# Side-chain changes in a minibinder against a fungal cytochrome P450

The target is a protein from the fungal order Diaporthales, annotated as a cytochrome P450; the sequence used here may be a single domain of it. The binding site lies mainly on β-strands and their connecting loops, where aromatic side chains sit beside polar and positively charged ones.

Target sequence: MFFKTFTLAFSLVTAATASFVKRDETTKLYAYGKGISGFEVFAGPNGTAYIAASPNANLTELSWSSPSVDTTWNVTANITDPELPVDTGRTFYIVNSDAVYEPCGFKAPNEALPADASTTGFFLFGRQAFWSDGSVYEAQFWAKATGETDLYTLNWNKAGIEQIDSVPVTVKTTAPLVLELE

Starting minibinder, 67 residues: MKVTVRHTGKLDEEERDKFHSILELAADLAGRPESEHANFKRLFMRRFRKLQAELADKGIELTVEFQ

Here is the predicted structure of the unmutated complex.
Amino acid sequence: MFFKTFTLAFSLVTAATASFVKRDETTKLYAYGKGISGFEVFAGPNGTAYIAASPNANLTELSWSSPSVDTTWNVTANITDPELPVDTGRTFYIVNSDAVYEPCGFKAPNEALPADASTTGFFLFGRQAFWSDGSVYEAQFWAKATGETDLYTLNWNKAGIEQIDSVPVTVKTTAPLVLELE
Amino acid sequence: MKVTVRHTGKLDEEERDKFHSILELAADLAGRPESEHANFKRLFMRRFRKLQAELADKGIELTVEFQ
């Protein structure tokens, strides 16, 4: 029986309408790629962007502010420990140079940006994250293995060439799906 | 705008995920104001042609129709 194929064909007609209405208010981003099945984007210890299958003590869960309308993507940390300082927000950036291959990150208000960083030009199309300067439209997100299982840095590959220990990913607001039995 | 996407044959899990991403782009494009159609259709087609070429190497036809 071809449940997945039948469901996709039916969902094609319905999904064109339904996905526009559903889930456009999510505050999370997830990465999808080879070996990466909807890993959430977290902040690491130095404000570096990570993608991971699950949270751990070194990762900070984030809430993304209005990525469907804003072109500057601000985040706040979901801090549950009452002894930690209240988060005042950070701004997402990519290192937007074809001469380097660097992790994306989150800039605090009092921090300097890396050279060639971009903090604006981000938008969603099809729940997928893109960057544009108004004439060039790109989604050059890549996941670089850290050596730990199911833990990657989220990098920007402006040059678009193969990179060591890395695979391209699509960054989306769509949470990983749970298979529904018919 | 109406955007219809179809494929032949059977997709493996990785290919199905890529196809789902194309469906999400198609749904977004279909719901956009007419003033945005040209730019976002161009962006859609770049992603679509990439997957189309990958699937063609496996004998799977991917097609799109705009109405």
């Amino acid at each position: 029986m071809f449940f997945k194929t039948f469901t996709l064909a039916f969902s094609l007609v319905t999904a064109a309408t339904a996905s526009f209405v559903k889930r456009d208010e999510t505050t999370k981003l997830y990465a999808y790629g080879k070996g990466i099945s909807g890993f959430e984007v977290f902040a690491g210890p130095n404000g570096t962007a990570y993608i991971a299958a699950s949270p751990n003590a070194n990762l900070t869960e984030l809430s993304w502010s209005s990525p469907s309308v804003d072109t500057t993507w601000n985040v706040t940390a979901n801090i549950t420990d009452p002894e930690l300082p209240v988060d005042t927000g950070r701004t997402f950036y990519i290192v937007n140079s074809d001469a380097v291959y660097e992790p994306c990150g989150f800039k605090a208000p009092n921090e300097a940006l890396p050279a060639d960083a971009s903090t604006t030009g981000f938008f969603l199309f099809g729940r997928q994250a893109f960057w544009s300067d108004g004439s060039v439209y790109e989604a050059q997100f890549w996941a670089k293995a850290t050596g730990e299982t199911d833990l990657y840095t989220l990098n920007w590959n402006k040059a678009g060439i193969e990179q060591i220990d890395s695979v391209p990913v699509t960054v989306k607001t769509t949470a990983p799906l749970v298979l529904e039995l018919e | 705008m109406k955007v219809t996407v179809r494929h032949t044959g059977k997709l493996d899990e990785e290919e199905r995920d890529k196809f789902h991403s194309i469906l999400e782009l198609a749904a977004d494009l279909a719901g956009r104001p007419e003033s945005e159609h040209a730019n976002f259709k161009r962006l859609f087609m770049r992603r679509f042609r990439k997957l189309q070429a990958e699937l063609a190497d496996k004998g799977i036809e991917l097609t799109v129709e705009f109405q």

In the starting design, two binder helices face the target. Helix 1 runs past target K34, K172 and the stretch from F125 to Q128, while helix 2 lies against target F123, F125, F130 and Y137. All structures and binding outcomes described here are computed predictions, and none has been measured in an experiment. Each mutant is made from the current lead, the best design up to that point, and is compared with it.

## L29R

With L29R, in helix 1, predicted affinity decreases sharply. Binder L29 rests against the ring of target F125, whereas the mutant cannot be placed on the target with confidence. Arginine probably brings a charge into a spot better suited to a nonpolar side chain. The starting design remains the current lead.

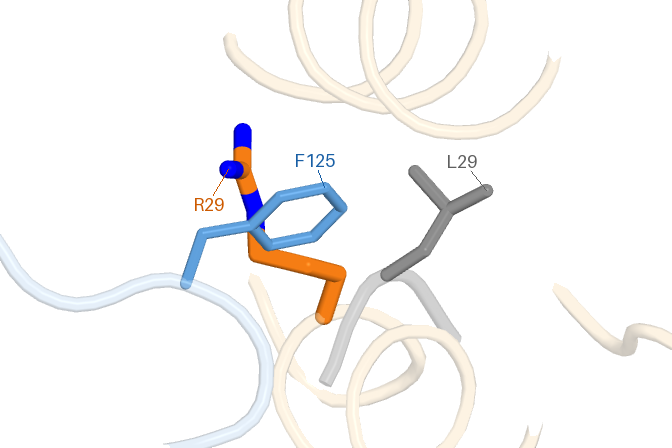
L29R overlaid on the lead's pose beside target F125, with the old side chain in gray, the new one in orange and target residues in blue. Dashes in these pictures mark polar contacts in a single prediction; the text goes by what most predictions agree on, which may be fewer bonds.

## L25F and L29I

The helix 1 pair L25F and L29I is computed to be strongly unfavorable. Both leucines touch target F125, and binder L25 also reaches target Q128 and F130. The replacements are still hydrophobic, yet no reliable complex emerges, which suggests that shape matters here. Phenylalanine may be too bulky, or β-branched isoleucine may fit poorly, but their effects cannot be separated.

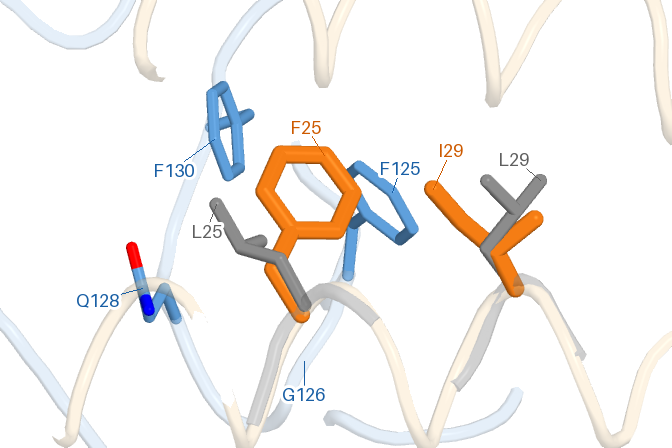
L25F and L29I overlaid on the lead's pose, with target F125, G126, Q128 and F130.

## V5W and R16M

Combining V5W in strand 1 with R16M in helix 1 greatly decreases predicted affinity. Neither original residue keeps a consistent contact with the target, so the interface does not explain why the mutant's placement becomes uncertain. A disturbance of the binder's own fold is one possibility.

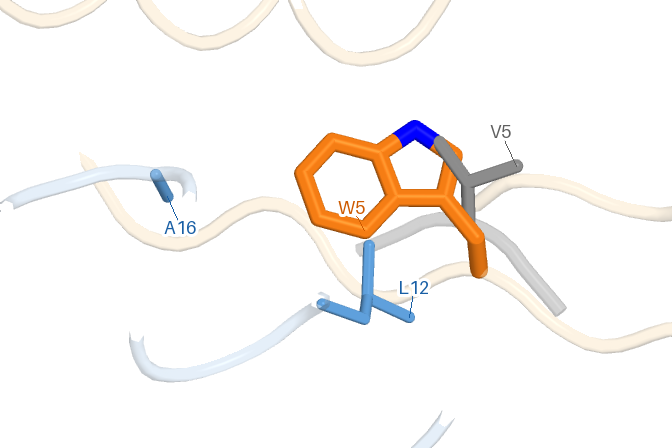
V5W superimposed on the lead's pose, near target L12 and A16.

## D28Q

D28Q, in helix 1, produces a large decrease in predicted affinity. The aspartate lies against target F125 and G126 and forms a hydrogen bond with the G126 backbone; with glutamine, no dependable binding arrangement is found. A backbone partner has little freedom to move, so the longer, neutral side chain may be unable to reproduce this geometry.

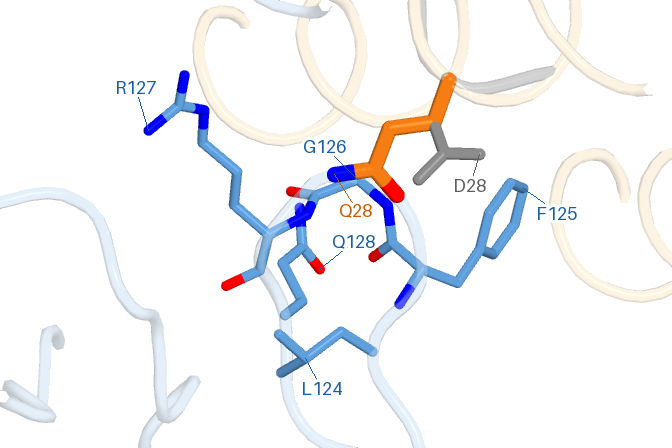
D28Q on the lead's pose, alongside target residues L124 to Q128.

## K18Q

K18Q, also in helix 1, is computed to be favorable. Neither lysine nor glutamine holds a steady contact with the target, although the binder shifts its position. Removing a positive charge might ease the approach to a site bearing lysines and arginine, but no direct contact accounts for the gain. This mutant becomes the current lead.

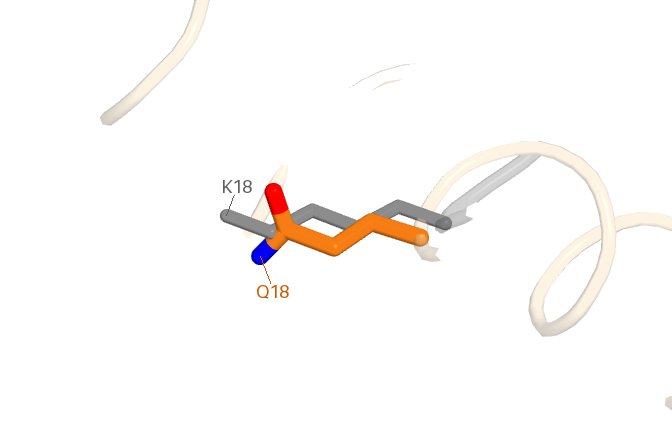
K18Q in close-up, with no target residue near enough to be drawn.

## R6Y and L43Y

Predicted affinity decreases steeply when R6Y in strand 1 is paired with L43Y in helix 2. Binder R6 has no persistent target partner in the current lead, while binder L43 sits among target F123, F125, F130 and Y137. The mutant has no well-defined bound position. Crowding of this aromatic cluster by the larger, more polar tyrosine is plausible, though R6Y may contribute.

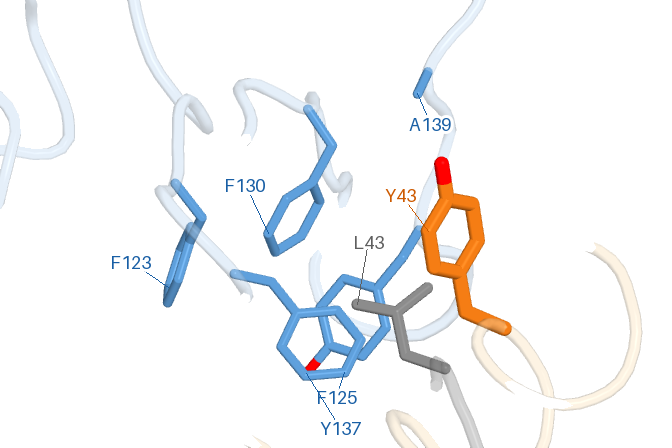
L43Y among target F123, F125, F130, Y137 and A139.

## F19W and D28Q

Together, the helix 1 changes F19W and D28Q are computed to be highly unfavorable. In the current lead, binder F19 touches target L8 and binder D28 retains its hydrogen bond to the backbone of target G126. The mutant yields no trustworthy complex. D28Q was already very costly alone and could explain this result, so little can be concluded about tryptophan at position 19.

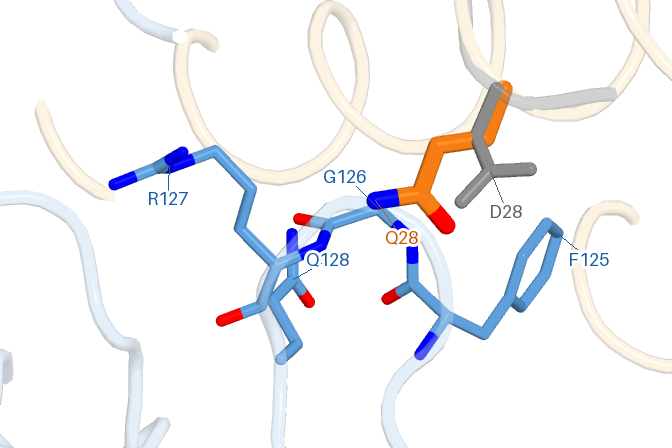
D28Q overlaid on the lead's pose, with target F125, G126, R127 and Q128.

## E24P and R47E

E24P in helix 1 and R47E in helix 2 jointly cause a large decrease in predicted affinity. Binder E24 lies against target G126, forms a salt bridge with target K172 and hydrogen-bonds to target T174. Binder R47 hydrogen-bonds to target Q128 and leans on target F130. Either change could explain why the mutant cannot be docked reliably: proline removes the carboxylate and tends to break helices, while glutamate reverses the arginine's charge and shortens its reach.

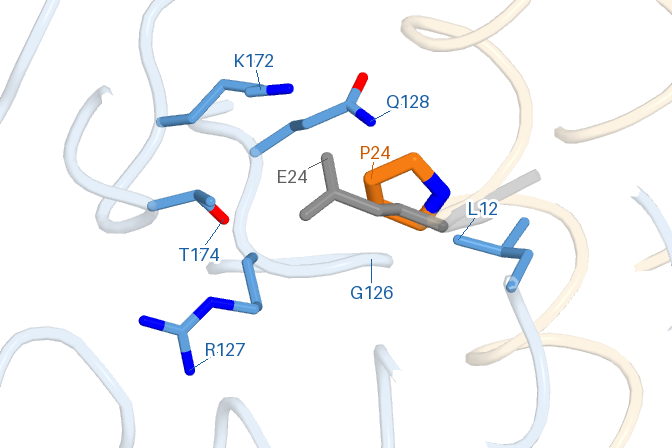
E24P on the lead's pose, with target residues including G126, R127, K172 and T174.

## H7S and E24F

The mutant carrying H7S in strand 1 and E24F in helix 1 is computed to be very unfavorable. Binder H7 only grazes target T5, whereas binder E24 has polar bonds to target K172 and T174 that phenylalanine cannot make. The mutant's position on the target is unresolved. Loss of the glutamate is the likelier cause, although it is not tested alone, and the K18Q mutant remains the current lead.

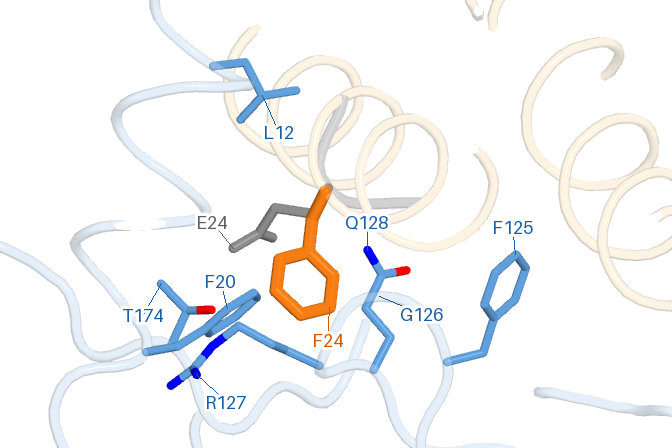
E24F superimposed on the lead's pose, with target residues including F125, G126, R127 and T174.

## E14Y

With E14Y, in helix 1, predicted affinity increases greatly. The glutamate touches target K34, and the tyrosine keeps that contact while extending to target G33. The binder also shifts, bringing its D17 against target Y32. A flat ring can cover both a glycine backbone and the hydrocarbon part of a lysine, which may be worth more here than a negative charge. E14Y joins K18Q in the current lead.

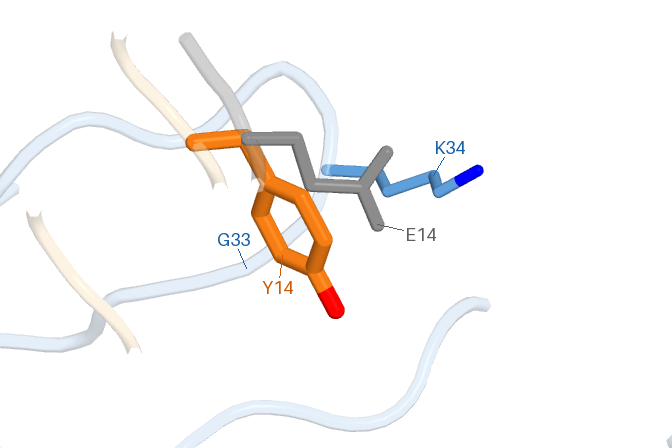
E14Y beside target G33 and K34.

## L43I

L43I, in helix 2, leaves predicted affinity essentially unchanged. Isoleucine meets target F125, F130 and Y137, just as leucine does in the current lead. This part of the aromatic cluster appears to accept either aliphatic side chain, as they are alike in volume. The change is not carried forward.

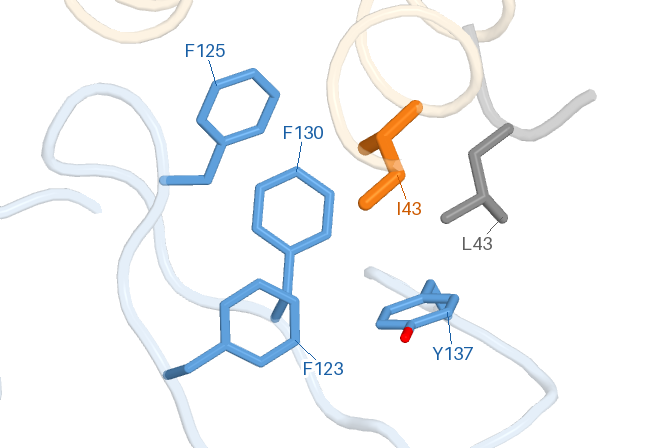
L43I with target F123, F125, F130 and Y137.

## V5F and H7Q

The strand 1 changes V5F and H7Q decrease predicted affinity. Neither position engages the target steadily before or after, although the binder moves. Direct contacts therefore offer no explanation, but a larger residue at position 5 could alter how the strand fits against the rest of the binder.

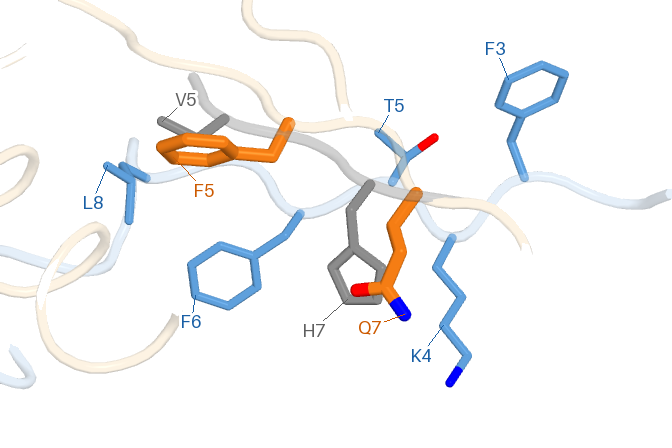
V5F and H7Q near target F3, K4, T5, F6 and L8.

## H7Q

On its own, H7Q is computed to be about neutral. The binder again shifts, and position 7 still has no lasting target contact. This points to V5F, alone or in combination with H7Q, as the source of the preceding decrease. The current lead keeps its histidine.

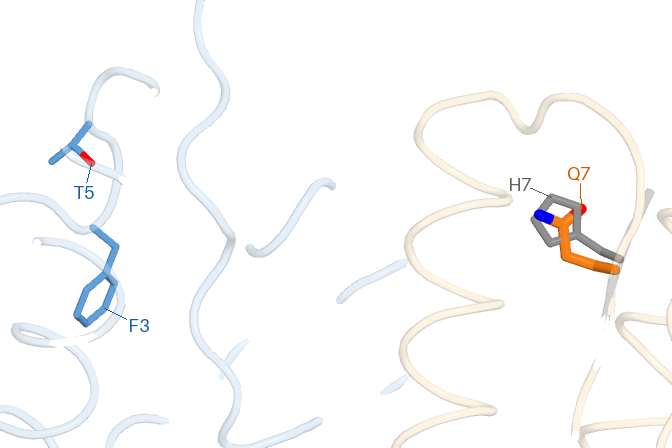
H7Q near target F3 and T5.

## F44T

A large decrease in predicted affinity follows F44T in helix 2. Binder F44 presses against target F125, and with threonine no convincing bound structure is obtained. The small, polar side chain probably cannot replace the ring's packing, and its β-branching may also weaken the helix.

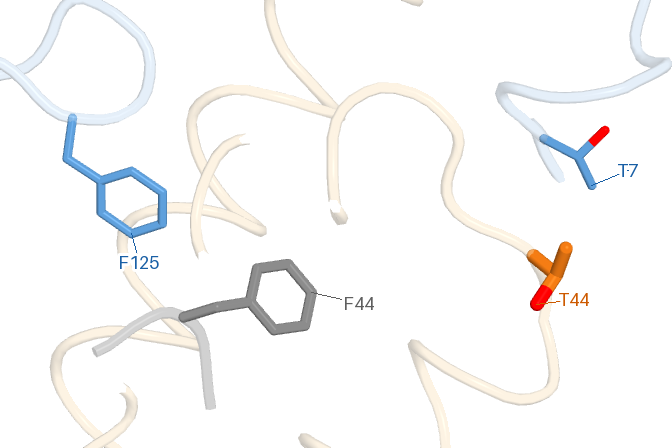
F44T overlaid on the lead's pose, with target T7 and F125.

## R32S

R32S, in the loop between the helices, is computed to be strongly unfavorable. This arginine hydrogen-bonds to the backbone of target L124 in the starting design, but only brushes target L124 and F125 in the current lead. Such light contact hardly explains why the serine mutant lacks a reliable placement. The arginine may instead help to organize the binder's loop.

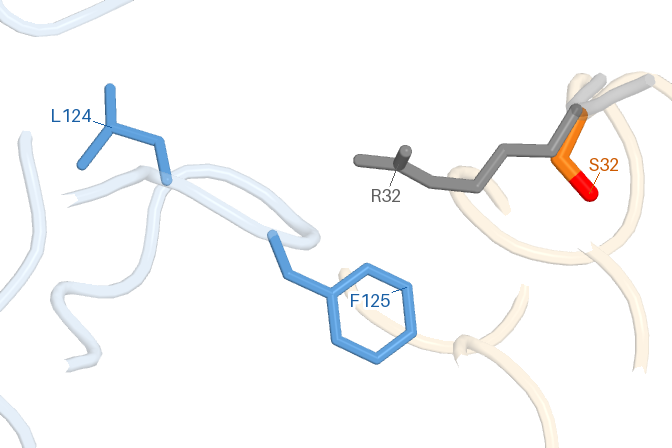
R32S on the lead's pose, next to target L124 and F125.

## E13Q and N39L

Predicted affinity increases when E13Q in helix 1 accompanies N39L in helix 2. Binder E13 and N39 make only glancing contact with target S37 and Y137, respectively, and their replacements settle against those same residues. As the binder shifts, its D17 gains a hydrogen bond to target S37. Leucine plausibly suits the tyrosine ring better than asparagine does, and neutral glutamine may be easier to bury than glutamate, but the credit belongs to the pair. Both changes are carried forward.

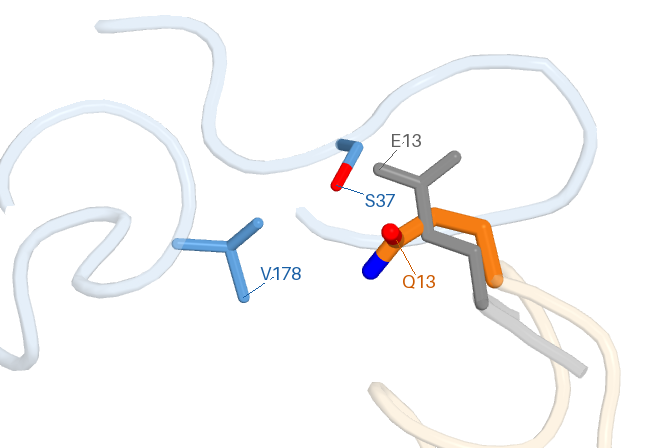
E13Q with target S37 and V178.

## E13Q, E14Y, K18Q and N39L together

The best design overall carries E13Q, E14Y, K18Q and N39L. Its predicted affinity is far higher than that of the starting design, and its interface is modelled with confidence.

Final sequence: MKVTVRHTGKLDQYERDQFHSILELAADLAGRPESEHALFKRLFMRRFRKLQAELADKGIELTVEFQ

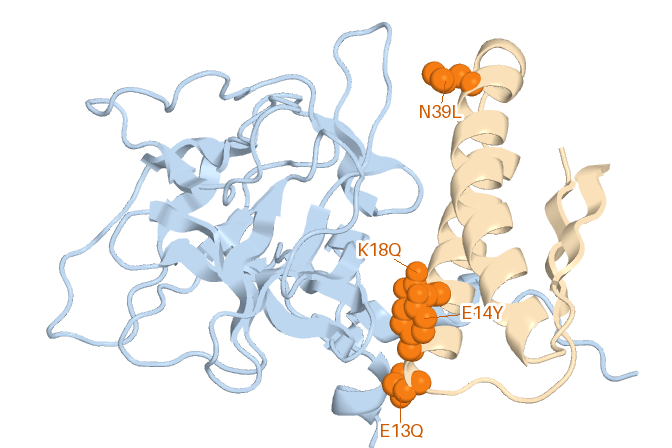
The whole final complex, with the target in pale blue, the binder in pale orange and the side chains that differ from the start as orange spheres.

## What the target asks of a binder

The predictions favor a closely fitted hydrophobic surface around target F125 and its aromatic neighbors, supplied by binder L25, L29, F40, L43 and F44. Position 43 accepts leucine or isoleucine, while the role of F40 is inferred from its contacts alone.

Beside this surface, the favored design uses specific polar side chains. Binder D28 bonds to the backbone of target G126, and binder E24 forms salt bridges with target R127 and K172 and a hydrogen bond with target T174. Binder S21 bonds to target Q128 and K172, binder R47 to target Q128, and binder R46 to the backbone of target Y137. Arginine is preferred to serine at loop position 32 despite its light contact.

Predicted gains come from the periphery of this core: tyrosine at binder position 14 against target G33 and K34, glutamine at 18, and the pairing of glutamine at 13 with leucine at 39.

The predictions argue against arginine at binder position 29, glutamine at 28 and threonine at 44. With less certainty, because the changes come in pairs, they also disfavor aromatic bulk at 5, 25 and 43, loss of the glutamate at 24 and charge reversal at 47.